The starting design was a 112-residue nanobody set against a DUF4304 domain-containing protein from Bacteroidota, of which the sequence here may be a single domain. All structures and binding outcomes below were predicted by computation, and none was measured. Residues are numbered sequentially along each chain, without an antibody numbering scheme.

Target sequence: MMTMLSNDVLKHFGFLVNEFGFVKLPEYHYVREIHNEFAGGGMIIKLTYDGGFWLNILVPKFDISPILNGEKRTVDYDNSLFKVYDLGNLDLDKKIYNAVSIENFSEKELWYYARLLRENPEILKGDLRKLKWKFWLLKKLRLR

Starting nanobody: EVQLVESGGGLVQAGGSLRLSCVASGIDIEYHVLAWYRQPPGNERDWVATIFDDTIYYADSVKGRFTVSRDNAKNTLYLQMNSLEPEDTATYYCWDDDYDIWGQGTLVTVSS

This is the structural model for those sequences.
Amino acid sequence: MMTMLSNDVLKHFGFLVNEFGFVKLPEYHYVREIHNEFAGGGMIIKLTYDGGFWLNILVPKFDISPILNGEKRTVDYDNSLFKVYDLGNLDLDKKIYNAVSIENFSEKELWYYARLLRENPEILKGDLRKLKWKFWLLKKLRLR
Amino acid sequence: EVQLVESGGGLVQAGGSLRLSCVASGIDIEYHVLAWYRQPPGNERDWVATIFDDTIYYADSVKGRFTVSRDNAKNTLYLQMNSLEPEDTATYYCWDDDYDIWGQGTLVTVSS
């Protein structure tokens, strides 16, 4: 499971490194969670696995040099020190999700999240304007 | 260190105008989602308006009477309130969505 999980993460999210200049931070385990993180564009893209995947975009409110140096991990900080965008709060496009022929549910989740990022390359370059507006609208309308 | 400080509240007669300011320190608010809320006495906090980039949305109850603006050089958010009604009486708060922080509020009292 751990080897397959790590391979699947790199398979679907390696484009962050290869195409957008992100840095892959070392995988780590915290309690029952497996964390894989990519730093770039002024943000950290964080995949957390605990029976399923969560994708968060973390925008730090502080200098992340200790995280980049390997001295600290994102879980070592209070969540209030990041603006957090939980992409699991977006409505699932069931038509797209159900059309893909990936049988493993965890890999299918990775594929879907990677697709969301690929469709919005401005986010990966640090332009968060559409993301901020979308999450504000969700909050205002109390969707999710 | 990071603060939002509202000012400009006070007592005004119905039909009057006030301009509220929210000065930010410790952060640069230029590309933040910023909002005004108000809390009428004895009631919950209500959304008034939001500004993001060049887009501004208003609650129906203030549309046409209130105007939001931002001065990036002064790191300040403004709320221009015209044609004030007694129902506008509230403590007005500014809020920064990017940092999840509130100001301490400024009281506006509209007398009939």

The nanobody sat mainly against a helical stretch near the target's C-terminus, where tryptophans lay among basic residues. Binder Val33 in CDR1, Thr50 in CDR2 and framework Trp47 rested against target Trp136, with Trp47 also reaching Lys140. In CDR2, Phe52 lay across target Arg129, Lys132 and Trp133, and Tyr57 met Trp133. The backbone of binder Tyr31 hydrogen-bonded to target Lys132.

CDR3 faced the target's lysines. Binder Trp95 leaned on Lys139, Asp97 formed salt bridges with Lys83 and Lys139, Asp98 paired with Lys132, and the Tyr99 backbone hydrogen-bonded to Lys61. Each candidate was built from the best design so far, called the template, and compared with it.

## Candidate 1: D100W

According to the model, D100W likely diminished binding. Binder Asp100, in CDR3, had only grazed target Lys61, and with tryptophan there the nanobody could not be placed reliably. So light a contact explained little, but target Lys83 and Lys139 were also nearby, and a bulky neutral ring may have suited this positive patch less than a carboxylate. The change was dropped.

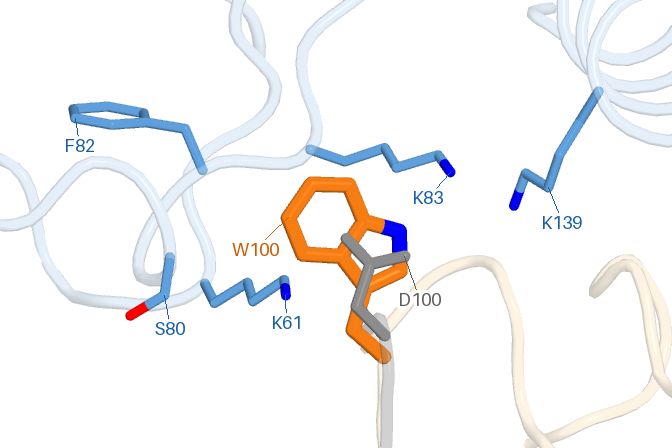
D100W beside target Lys61, Lys83 and Lys139, with the old side chain in gray, the new one in orange and target residues in blue. In every panel, a dashed line is a polar contact in that particular model; the description keeps to bonds found in a majority of the models.

## Candidate 2: H32G+F52A

In the prediction, H32G+F52A seemed not to matter for binding. Binder position 32, in CDR1, brushed target Lys132 as either histidine or glycine. Alanine at 52 kept the contact with Trp133 but gave up the phenyl ring's contacts with Arg129 and Lys132.

Elsewhere, binder Glu30 gained a salt bridge to target Arg129, and Tyr31 and Asp53 settled against that arginine, while Tyr99 lost its backbone bond to Lys61. The new contacts may have offset the missing ring, although neither change was tested alone. The template stayed as it was.

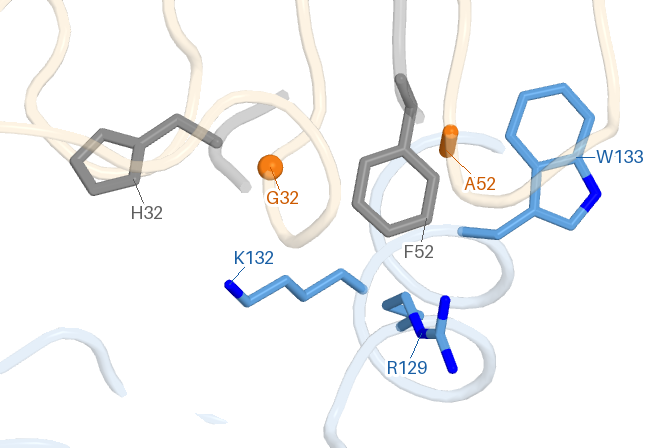
H32G+F52A with target Arg129, Lys132 and Trp133.

## Candidate 3: T50I

The predicted outcome for T50I, relative to the template, was a loss. Binder Thr50 had rested against target Trp136, and the isoleucine variant had no dependable bound arrangement. A greasier side chain might seem a natural partner for tryptophan, but isoleucine is larger than threonine and lacks its hydroxyl. Either difference could have mattered, and threonine was kept.

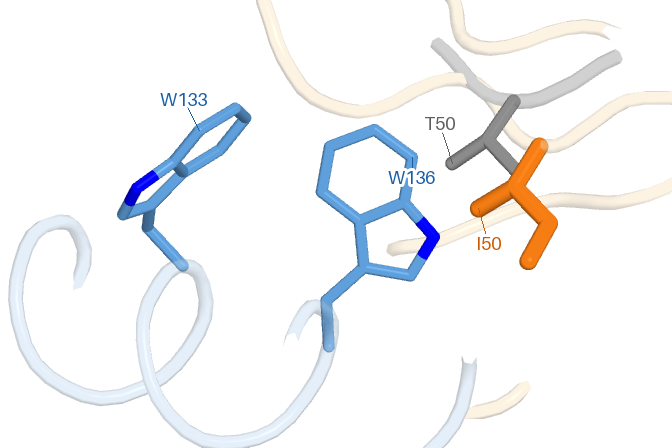
T50I with target Trp133 and Trp136.

## Candidate 4: Y31L+D98Y

Set against the template, the Y31L+D98Y variant ranked lower for predicted binding. Both original binder residues had engaged target Lys132, Tyr31 through its backbone and Asp98 through a salt bridge. The model could not settle on a complex for the variant. Leucine can in principle make the same backbone bond, whereas tyrosine cannot replace a negative charge. That made position 98 a plausible cause, though the pair could not establish it. Neither change was kept.

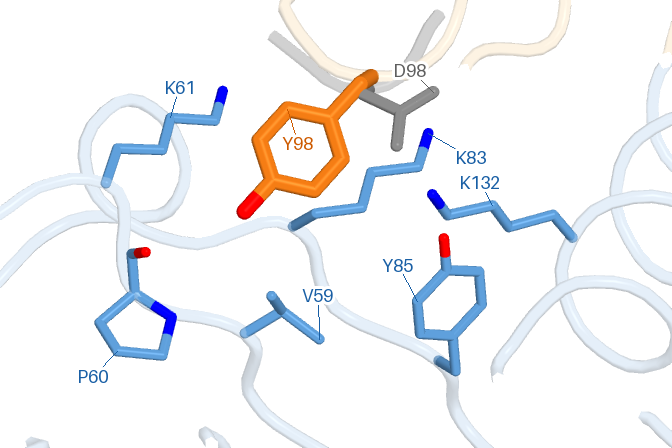
D98Y among target Lys61, Lys83, Tyr85 and Lys132.

## Candidate 5: D98F

For the D98F variant, computed affinity fell relative to the template. Phenylalanine removed the carboxylate that had paired with target Lys132, and again no trustworthy complex emerged. Here the change stood alone, so an aromatic ring at binder position 98 was enough to hurt the prediction. Lost charge and added bulk were both reasonable explanations, and Asp98 remained.

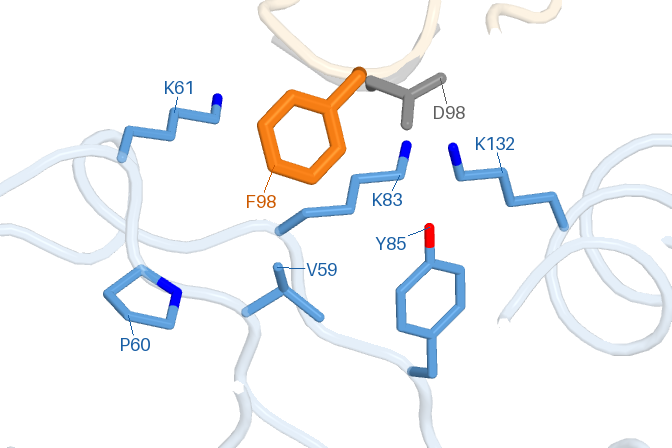
D98F among target Lys61, Lys83, Tyr85 and Lys132.

## Candidate 6: Y57E

With Y57E, modelled binding improved. Binder Tyr57, in CDR2, had lain against target Trp133. Glutamate preserved that contact and added a salt bridge to Lys140. Binder Thr55 also came against Trp133, and Asp100 formed a salt bridge with target Lys61.

Glutamate probably suited this spot because its methylene groups can lie along a ring while its charged tip reaches a lysine. This candidate became the template.

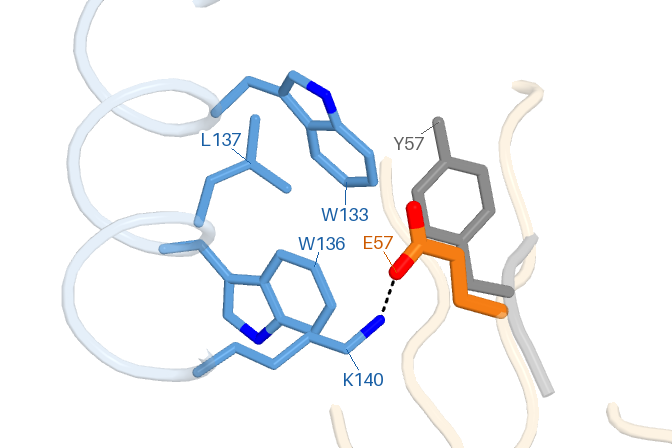
Y57E with target Trp133, Trp136, Leu137 and Lys140.

## Candidate 7: E57R

By the model's account, E57R likely diminished binding severely. Binder Glu57 had touched target Trp133 and paired with Lys140, and with arginine the nanobody had no well-defined placement. Arginine can stack on tryptophan, but here it would also bring a positive charge toward a lysine. Tyrosine, glutamate and arginine together suggested that charge mattered at this position, with negative preferred. Glu57 stayed.

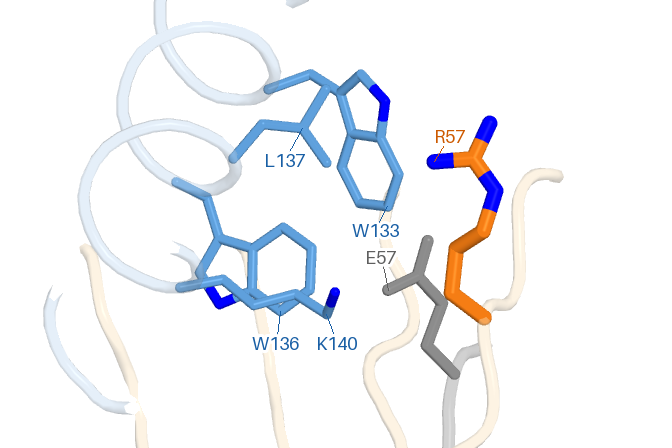
E57R with target Trp133, Trp136, Leu137 and Lys140.

## Candidate 8: V33I

V33I seemed to help predicted binding. In the template, binder Val33 in CDR1 contacted target Lys132 and Trp136. Isoleucine held both and extended to Trp133, although a hydrogen bond that the template made between binder Thr50 and Trp136 disappeared.

Isoleucine keeps valine's branched shape and adds one carbon, which probably filled spare room between the tryptophans and the lysine's hydrocarbon stem. The new template carried Y57E+V33I.

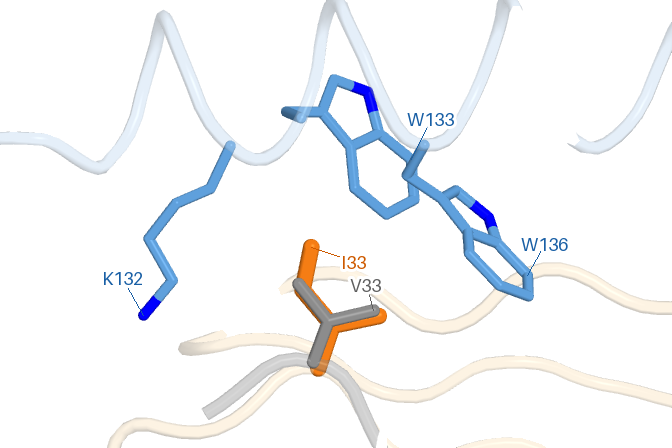
V33I with target Lys132, Trp133 and Trp136.

## Candidate 9: T50Y

Compared with the template, the computed result for T50Y was a large loss. Binder Thr50 by now lay against both target Trp133 and Trp136, and tyrosine left the model unable to position the nanobody with confidence. Tyrosine has a hydroxyl, but carries it at the far end of a large ring. Taken with T50I, this suggested that the site had little tolerance for bulky, largely nonpolar groups. The change was discarded.

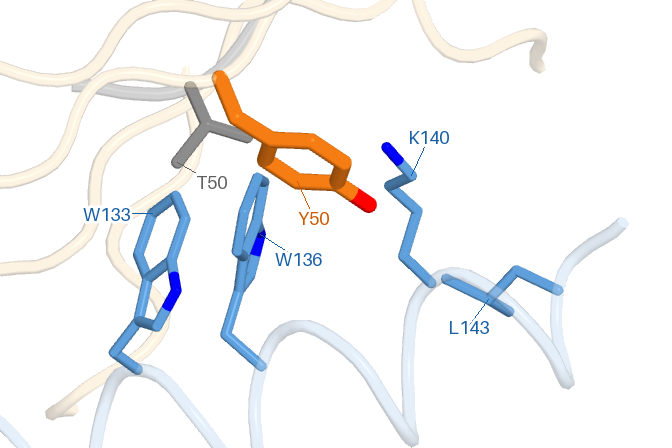
T50Y with target Trp133, Trp136, Lys140 and Leu143.

## Candidate 10: Y31L+I33P

The Y31L+I33P variant ranked far below the template for modelled binding. Binder Tyr31 had supplied a backbone bond to target Lys132, and Ile33 had nestled among Lys132, Trp133 and Trp136. No reliable complex was found once both were replaced. Proline has less reach than isoleucine and restricts the backbone, so it may have distorted CDR1. The leucine's share could not be separated, and both changes were dropped.

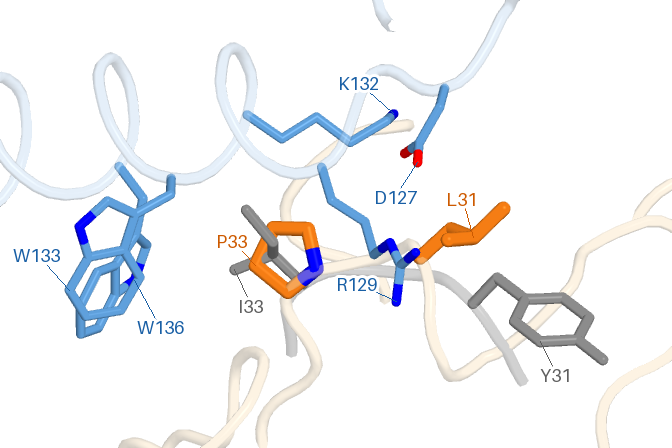
Y31L+I33P with target Asp127, Arg129, Lys132, Trp133 and Trp136.

## Candidate 11: Y99H

For the Y99H variant, predicted affinity dropped sharply from the template's level. Locally, nothing looked amiss: histidine kept binder Tyr99's backbone bond and side-chain contact with target Lys61, and added a hydrogen bond to that lysine's backbone.

However, binder Ala35, Tyr37 and Asp97 all lost the contact they had with target Trp136 in the template. The change may have shifted how the nanobody sat, trading central packing for a bond at the edge. Tyr99 was retained.

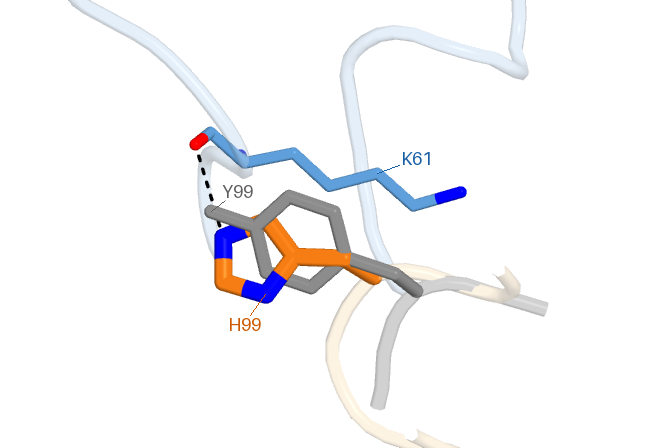
Y99H beside target Lys61.

## Candidate 12: T55S+E57D

With T55S+E57D, computed binding worsened. Each change removed one carbon from a CDR2 side chain. Binder Ser55 still touched target Trp133, and Asp57 kept the salt bridge to Lys140, but it now lay against that lysine and no longer against Trp133. Binder Ile33, Ala35 and Tyr37 came away from target Trp136, while Trp95 gained contact with Lys139.

The right charge was evidently not enough in this pair. Glutamate's extra length may have let it serve both partners, though the serine could also have contributed. The template was unchanged.

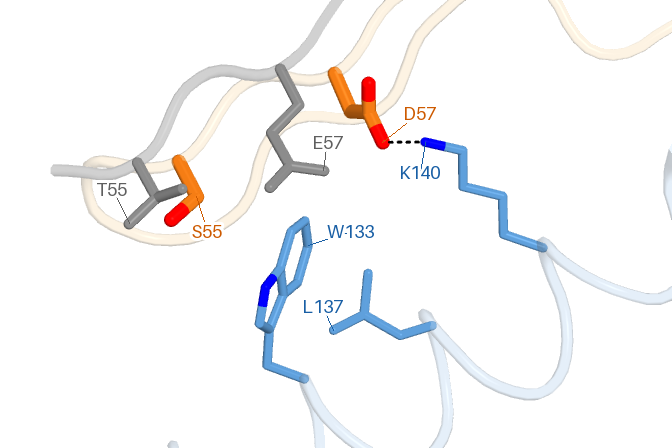
T55S+E57D with target Trp133, Leu137 and Lys140.

## Candidate 13: D53T

The model indicated that D53T likely weakened binding. In the template, binder Asp53 in CDR2 formed a salt bridge with target Arg129, which neutral threonine merely skimmed. Binder Ala35 and Tyr37 also lost Trp136, and Asp100 lost a salt bridge to Lys83, although Trp95 gained contact with Lys139. The acid may have helped hold the nanobody's orientation, and it was kept.

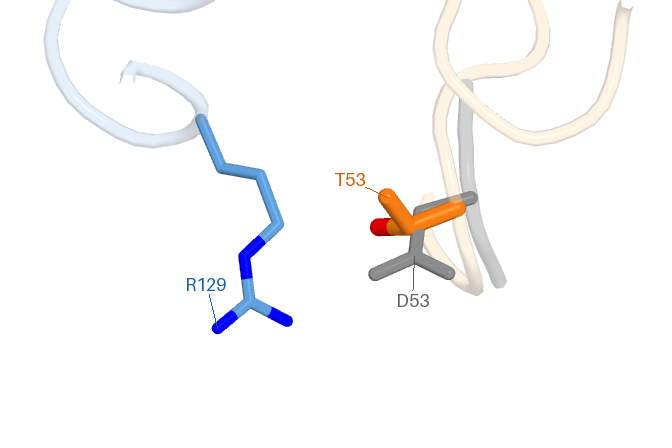
D53T beside target Arg129.

## Candidate 14: Y31P+D98E

Y31P+D98E seemed to hurt modelled binding badly. Proline at binder position 31 lost the backbone bond to target Lys132 and kept only a glancing contact. Glutamate at 98 preserved the salt bridge to Lys132 and gained a backbone bond to Lys61, but no longer nestled against Lys132. Binder Ala35, Tyr37 and Asp97 parted from target Trp136.

Proline's rigidity could have bent CDR1, or the longer acid could have displaced CDR3. The pair could not distinguish these possibilities and was set aside.

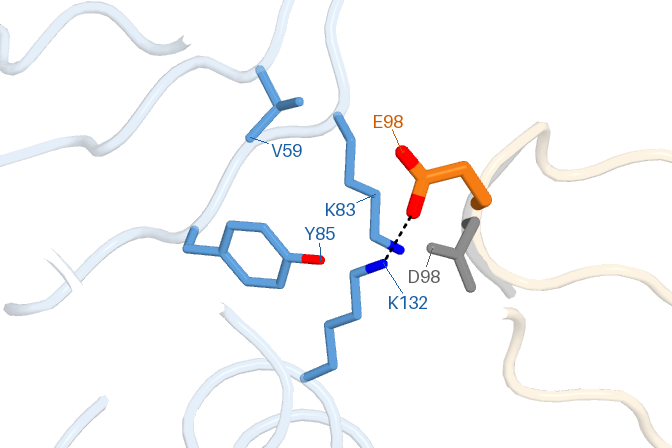
D98E with target Val59, Lys83, Tyr85 and Lys132.

## Candidate 15: Y31W+F52E

The predicted outcome for Y31W+F52E was a heavy loss against the template. Binder Tyr31 had bonded to target Lys132, and Phe52 had covered Arg129, Lys132 and Trp133. The variant gave no credible bound structure. An acid near arginine and lysine might look attractive, but burying it where a phenyl ring had been could be costly. The larger ring at 31 might equally have been responsible, and neither change went forward.

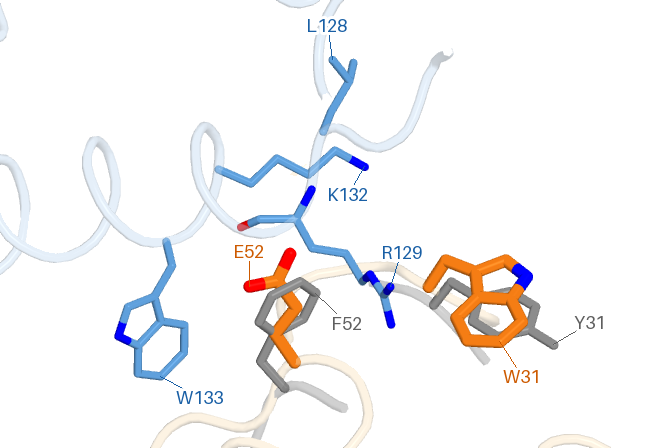
Y31W+F52E with target Leu128, Arg129, Lys132 and Trp133.

## Candidate 16: T50N+D54S

Next to the template, the T50N+D54S variant ranked higher for predicted binding. Binder Asn50 gave up threonine's contact with target Trp133, but stayed against Trp136 and hydrogen-bonded to it. Position 54, also in CDR2, had no consistent target contact as either aspartate or serine.

The framework became more involved too. Binder Tyr37 gained a hydrogen bond to the backbone of target Lys140 and a contact with Leu143, and Glu44 met Arg144. A compact polar group at 50 fitted the earlier results with isoleucine and tyrosine, but an indirect effect of Ser54 could not be excluded. Both changes entered the template.

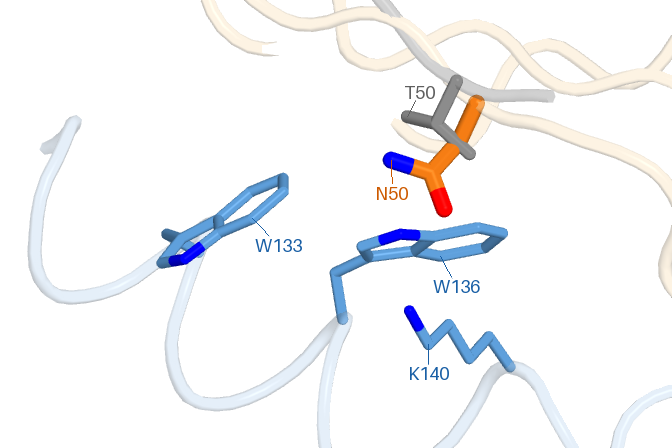
T50N with target Trp133, Trp136 and Lys140.

## Candidate 17: F52L

For the F52L variant, expected affinity fell steeply relative to the template. Leucine at binder position 52 still contacted target Arg129 and Trp133, but lost Lys132, against which binder Asp98 now settled. Ile33 lost target Trp133, and Tyr37 lost both its bond to the Lys140 backbone and its contact with Leu143.

The flat ring may have supported the seating of this template. It was not a universal requirement, since alanine had been tolerated alongside H32G in the starting design. Phe52 stayed.

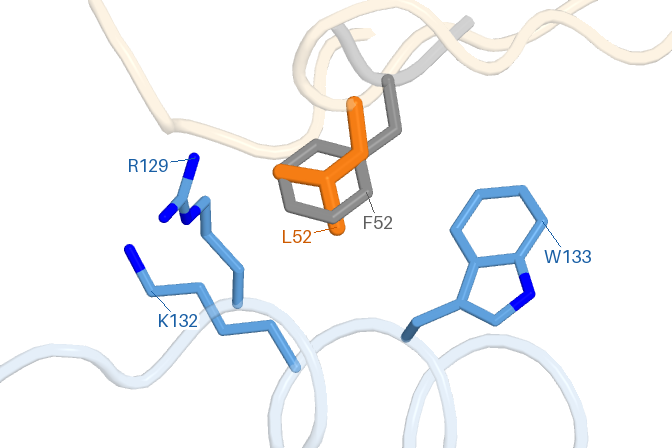
F52L with target Arg129, Lys132 and Trp133.

## The resulting design

The best design was candidate 16, which carried V33I+T50N+D54S+Y57E. Its predicted binding was far better than that of the start, and its interface was modelled with confidence.

Final nanobody: EVQLVESGGGLVQAGGSLRLSCVASGIDIEYHILAWYRQPPGNERDWVANIFDSTIEYADSVKGRFTVSRDNAKNTLYLQMNSLEPEDTATYYCWDDDYDIWGQGTLVTVSS

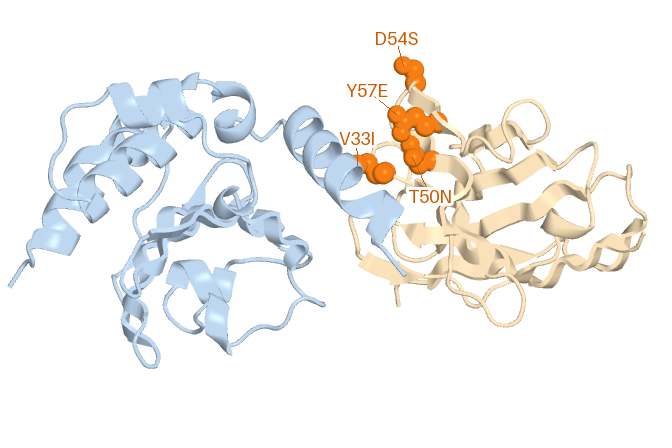
The whole final complex, with the target in pale blue, the binder in pale orange and side chains that differ from the start as orange spheres.

## What the predictions favored

The predictions favored close packing around target Trp133 and Trp136. Binder Ile33 spanned both, while Ala35, Tyr37, Asn50, Trp95 and Asp97 gathered around Trp136, and loss of contact there recurred among the lower-ranked candidates. Position 33 did best with isoleucine, and position 50 with a small polar residue, asparagine having been tested only alongside Ser54. Phenylalanine at 52 and tyrosine at 99 were worth keeping. So was Tyr31, though it was never changed alone.

Around that core, the predictions favored acids facing the target's basic residues: binder Glu57 for Lys140, Asp98 for Lys132, Asp53 near Arg129, and Asp100 for Lys83 and Lys139. Binder Asp97 also paired with those last two lysines, and framework Glu44 and Asp46 with Arg144, but these positions were never varied.

The changes to avoid were a positive charge at 57, aromatic rings in place of the acids at 98 and 100, and bulky, largely nonpolar side chains at 50. Proline in CDR1 and a shorter acid at 57 also fared poorly, though only in paired changes. Even conservative swaps such as Y99H and F52L were predicted to be costly, and both came with lost contacts elsewhere in the interface.